Interviewer: The target is an IS110 family transposase from Bacteroides, possibly a single domain of it: MNYSHFVGLDVGKKTFDASLMSADEKELSHKSFDNTPTGIQSLLDWIAGYYLSLSKLLFCAENMGSYVTELSVSSVSMGFSLALVCPLTIKKSIGLQRGKNDRIDAKRIANYAVLHYRKLELYKLPDKDLVRLRGWI

The starting nanobody, numbered sequentially along its chain, is: QVQLVETGGGLVQPGGSLKLSCAASGSISRFYLIGWYRQAPGKQRELVATMNGAGSTKSEDSVKGRFTISRDNAKNTVYLQMNSLKPEDTAVYYCNAENWYSGYKEYWGQGTQVTVSS

Designer: All structures and binding effects here are computed estimates that no experiment has tested.

Interviewer: What happens in the first round, with Y32I, L33N and G103R?

Designer: The variant comes out far behind the starting design in the prediction. Originally, the binder's Tyr32 in CDR1 hydrogen-bonds to the target's Gln41 and rests against Leu44, while its neighbor Leu33 lies against the target's Ala48 and Tyr51. The binder's Gly103 in CDR3 makes a backbone hydrogen bond with the target's Ser77. The variant has no reliable modeled placement, and the blame can't be assigned to any one mutation.

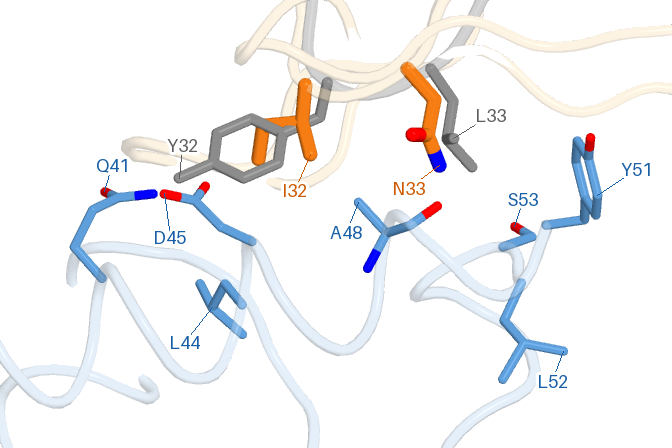
Y32I and L33N near the target's Gln41, Leu44, Ala48 and Tyr51, with old side chains gray, new ones orange and target residues blue. In every panel, a dashed line is a polar contact in that particular model; a bond that most other predictions lack is treated as absent in the text.

Interviewer: And Y32F alone?

Designer: It falls behind in the prediction. Phenylalanine keeps the ring but lacks the hydroxyl. The hydrogen bond to the target's Gln41 disappears, and the ring moves from Leu44 to Ile47, Ala48 and Leu54. Those nonpolar contacts apparently don't make up for the lost polar anchor.

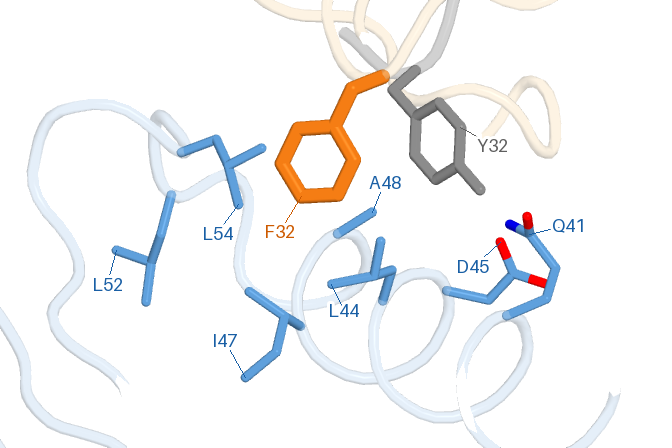
Y32F among the target's Gln41, Leu44, Ile47, Ala48 and Leu54.

Interviewer: How do S56A, E98L and W100L fare together?

Designer: The prediction puts them far behind, with no dependable binding position. In the starting binder, Ser56 in CDR2 touches the target's Tyr51. In CDR3, Glu98 hydrogen-bonds to the target's Ser53 and the backbone of Leu54, and Trp100 covers the target's Leu44, Ala48 and Leu54. Leucine can supply neither glutamate's hydrogen bonds nor tryptophan's broad surface, so either loss could matter.

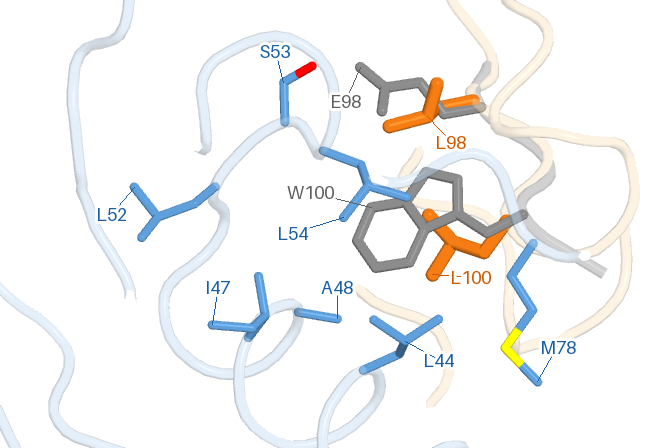
W100L and E98L, overlaid on the earlier design's pose, near the target's Leu44, Ala48, Ser53 and Leu54.

Interviewer: What about L33I, S56T and S102D?

Designer: This set lands far behind in the prediction, and its placement is uncertain. The binder's Leu33 and Ser56, both against the target's Tyr51, become residues that branch close to the backbone. Its Ser102 in CDR3, which only grazes the target's Ser77, gains a negative charge. Shape or charge could be responsible.

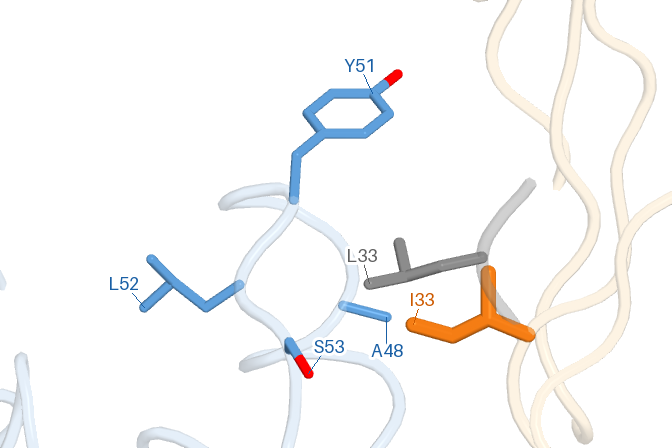
L33I beside the target's Ala48, Tyr51, Leu52 and Ser53.

Interviewer: What does Y101L do?

Designer: It comes out about level in the prediction, so the starting design stays. The binder's Tyr101 in CDR3 only brushes the target's Gln41 and Ser77, and leucine makes no lasting contact. In this pose, the ring seems to contribute little.

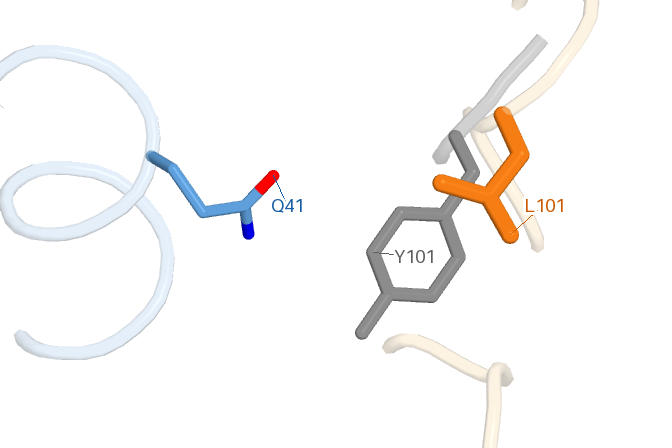
Y101L with the target's Gln41.

Interviewer: And L33V by itself?

Designer: Valine comes out far behind in the prediction. The binder's Leu33 reaches the target's Ala48 and Tyr51, but with the shorter side chain no convincing complex emerges. Both residues are hydrophobic, which suggests that leucine's length and shape matter here.

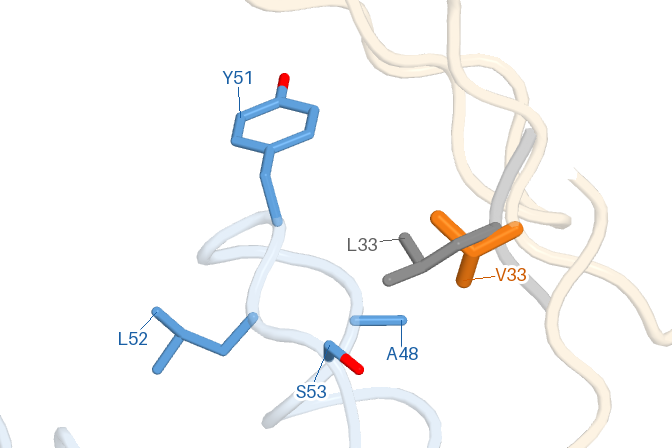
L33V, overlaid on the earlier design's pose, near the target's Ala48 and Tyr51.

Interviewer: Where does T50N leave the design?

Designer: Behind in the prediction. The binder's Thr50 in CDR2 sits against the target's Tyr51, whereas asparagine hydrogen-bonds to that residue's backbone. The binder's Tyr32 also gains contact and a hydrogen bond with the target's Asp45. However, the binder's Asn52 loses its hold on the target's Ala48, and the binder's Thr57 loses its backbone hydrogen bond to Tyr51. The new bonds seem to come at the expense of a better CDR2 arrangement.

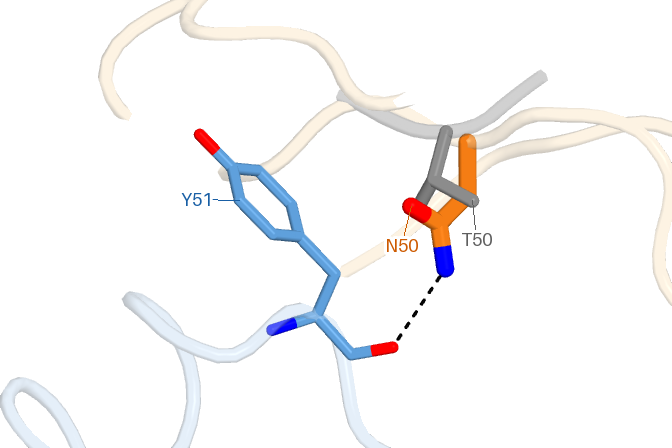
T50N next to the target's Tyr51.

Interviewer: What comes of N52D?

Designer: In the prediction it trails by a wide margin, without a trustworthy pose. The binder's Asn52 nestles against the target's Ala48 and Tyr51 and hydrogen-bonds to the Ala48 backbone. Aspartate is similar in size, but it is charged and cannot donate a hydrogen bond to a backbone carbonyl. That missing donor is a plausible cause.

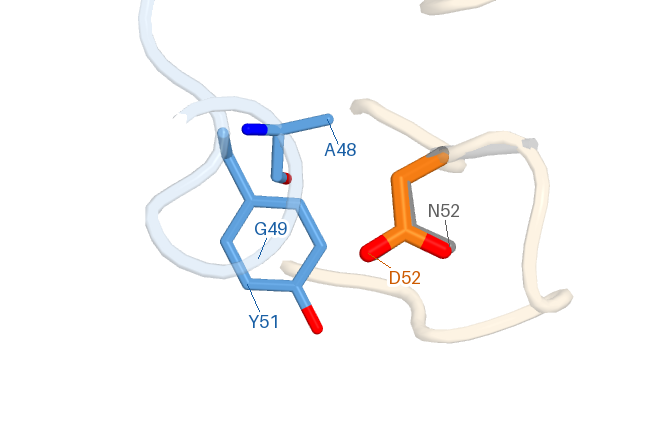
N52D, overlaid on the earlier design's pose, near the target's Ala48, Gly49 and Tyr51.

Interviewer: How does the round with R30G, G53S and Y104F turn out?

Designer: It comes out ahead in the prediction and becomes the best design so far, carrying all three mutations forward. The binder's position 30 in CDR1 has no persistent target contact before or after. Its new Ser53 in CDR2 lightly touches the target's Asp45 and Ala48, where glycine had no regular contact. Its Phe104 in CDR3 does what tyrosine did, lying against the target's Leu54, Ser55 and Gly79 and bonding backbone to backbone with Met78. These small differences don't single out a cause.

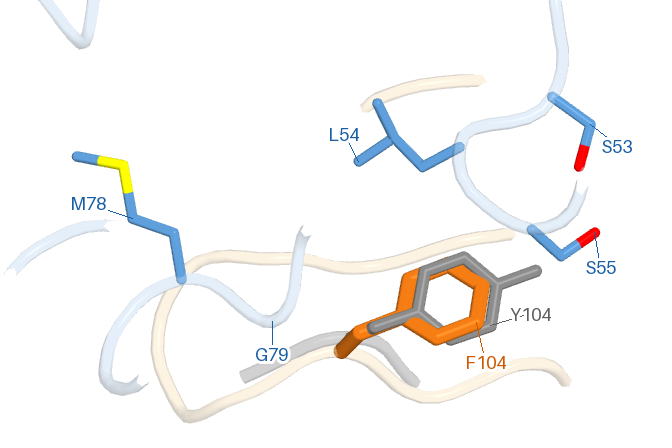
Y104F alongside the target's Leu54, Ser55, Met78 and Gly79.

Interviewer: From that design, what about N52L, S56G and F104Y?

Designer: They come out far behind in the prediction. The binder's Leu52 still touches the target's Ala48 and Tyr51 but cannot make asparagine's hydrogen bond. Its Gly56 hardly reaches Tyr51, and its Tyr104 keeps the bond to the target's Met78 but loses Ser55.

Elsewhere, the binder's Tyr32 gives up the target's Leu52 backbone and Leu54 for a hydrogen bond to Asp45. The binder's Leu33 trades the target's Tyr51 for Ser53, and the binder's Trp100 gains the target's Ala48. The result fits a need for a donor at binder position 52, though that mutation isn't isolated.

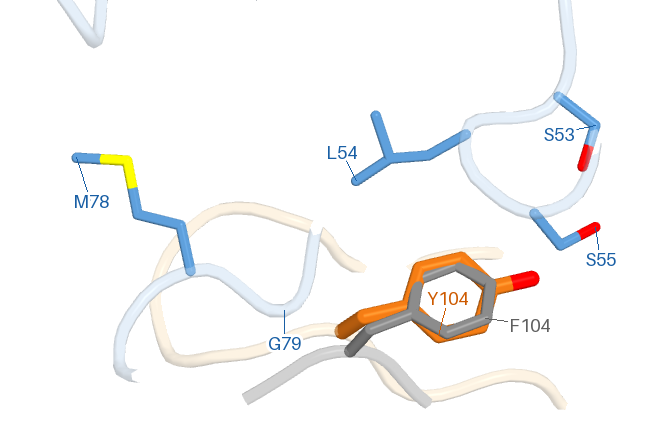
F104Y near the target's Leu54, Ser55, Met78 and Gly79.

Interviewer: What is the result of Y32V, K58M and E98W?

Designer: The prediction leaves this variant far behind and can't place it reliably. In the best design so far, the binder's Tyr32 hydrogen-bonds to the backbone of the target's Ala48 and Leu52 and leans on Ala48 and Leu54. The binder's Lys58 in CDR2 lies along the target's Tyr51, and its Glu98 bonds to the target's Ser53 and Leu54. Valine and tryptophan are unlikely to reproduce those bonds, but the separate effects are unknown.

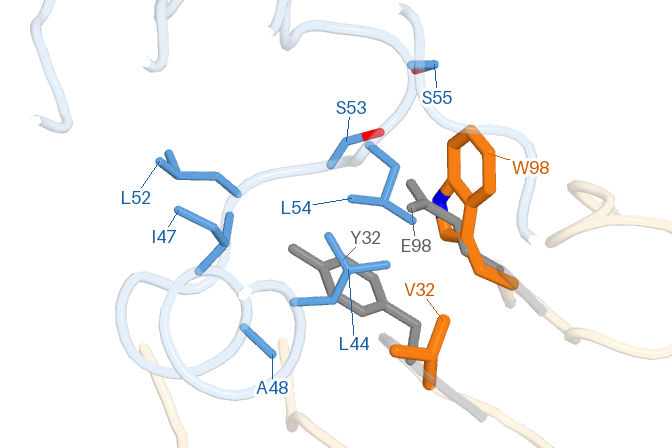
Y32V and E98W, overlaid on the earlier design's pose, near the target's Ala48, Leu52, Ser53 and Leu54.

Interviewer: And L33Q, S56T and G103T?

Designer: That combination ends up far behind in the prediction, with no settled pose. Polar glutamine replaces the binder's Leu33, which now fits against the target's Tyr51 and Leu52. Threonine adds bulk at the binder's Ser56, beside Tyr51, and at its Gly103, which skims the target's Ser77 and Met78. Losing leucine is a reasonable suspect given L33V, though crowding could contribute.

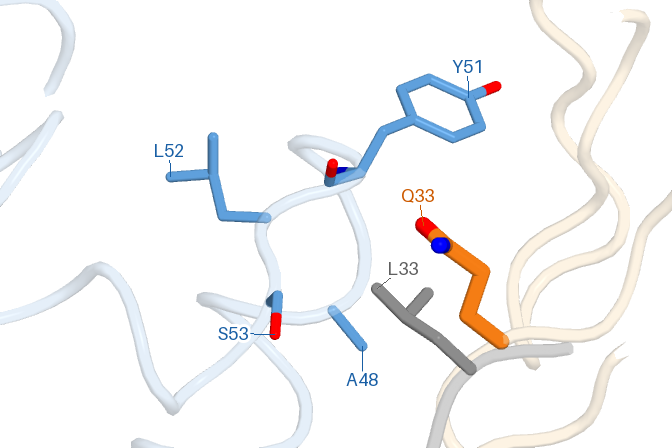
L33Q beside the target's Ala48, Tyr51, Leu52 and Ser53.

Interviewer: How does S102R compare?

Designer: It comes out behind in the prediction. The binder's Ser102 has no consistent target contact in this design, and arginine makes only glancing ones with the target's Ser77 and Ile137. The contacts don't explain the drop.

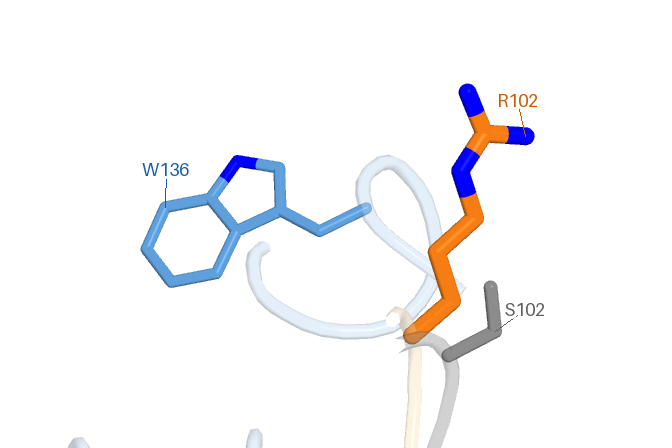
S102R with the target's Trp136.

Interviewer: What about K105S?

Designer: Serine moves the design ahead in the prediction, making this the best design so far. Neither residue at this CDR3 position holds a contact with the target. Elsewhere, the binder's Tyr32 gains the target's Leu44, and its Leu33 gains the target's Ser53. Meanwhile, the binder's Glu98 loses its bond to the target's Leu54, and its Phe104 loses the target's Gly79. The benefit is presumably indirect, perhaps through how the loop settles.

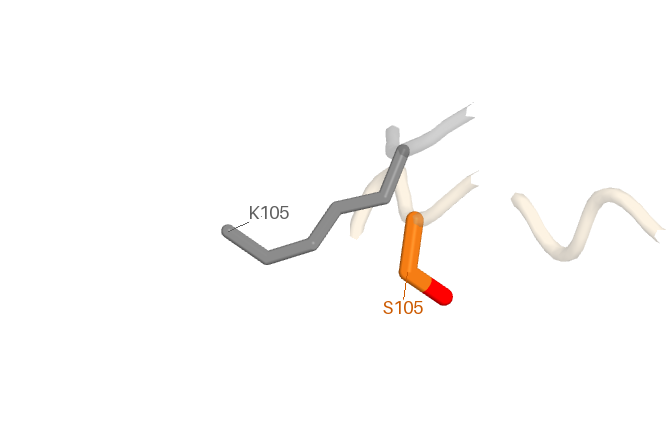
K105S, with no target residue close enough to be drawn.

Interviewer: With that in place, what do Y32R, L33Q and T57N do?

Designer: They fall far behind in the prediction, and no credible pose remains. Arginine replaces the binder's Tyr32 ring, which lies against the target's Leu44, Ala48 and Leu54, and glutamine replaces its Leu33, which meets the target's Tyr51, Leu52 and Ser53. Charged or polar side chains probably suit this largely nonpolar patch poorly. The binder's Thr57 bonds to Tyr51 through its backbone, which asparagine could in principle preserve, but the mutations can't be judged separately.

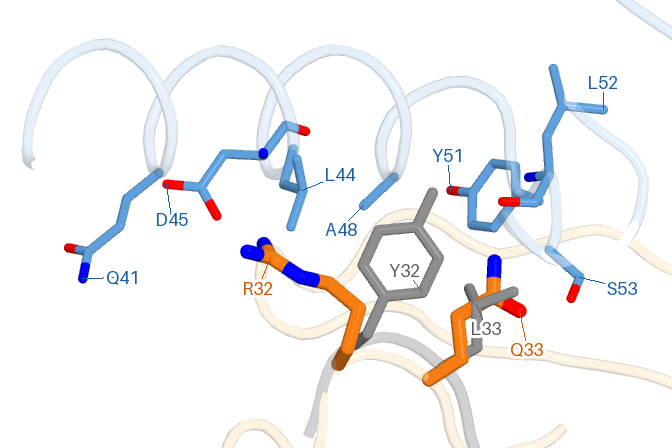
Y32R and L33Q, overlaid on the earlier design's pose, near the target's Leu44, Ala48, Tyr51 and Leu52.

Interviewer: Which design is best overall?

Designer: The one carrying R30G, G53S, Y104F and K105S comes out far ahead of the start in the prediction, with a confidently modeled interface. Its sequence is: QVQLVETGGGLVQPGGSLKLSCAASGSISGFYLIGWYRQAPGKQRELVATMNSAGSTKSEDSVKGRFTISRDNAKNTVYLQMNSLKPEDTAVYYCNAENWYSGFSEYWGQGTQVTVSS

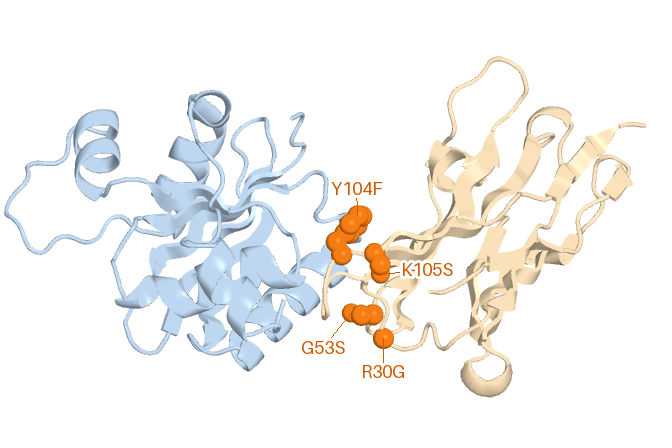
The whole final complex, with the target pale blue, the binder pale orange and side chains that differ from the start as orange spheres.

Interviewer: What does this target want from a binder?

Designer: The predictions favor covering the target's helix around Leu44 and Ala48 and the following loop, from Tyr51 to Ser55. In CDR1, that means a ring with a hydroxyl at 32 and leucine's hydrophobic reach at 33. In CDR2, it means a neutral hydrogen-bond donor, Asn52, for the target's Ala48 backbone, with the binder's Thr50, Thr57 and Lys58 gathered around the target's Tyr51.

In the final CDR3, Glu98 hydrogen-bonds to the target's Ser53, and Trp100 spans the target's Leu54, Ser55, Gly79 and Phe80. The binder's Phe104 pairs its backbone with the target's Met78. Its Tyr101, replaceable in the starting pose, now meets the target's Leu44 and hydrogen-bonds to Asp45. Support for keeping Glu98 and Trp100 comes only from contacts and combined mutations.

The predictions favor serine over lysine at binder position 105, and they argue against removing the hydroxyl at 32, shortening 33, or placing asparagine at 50, aspartate at 52 or arginine at 102.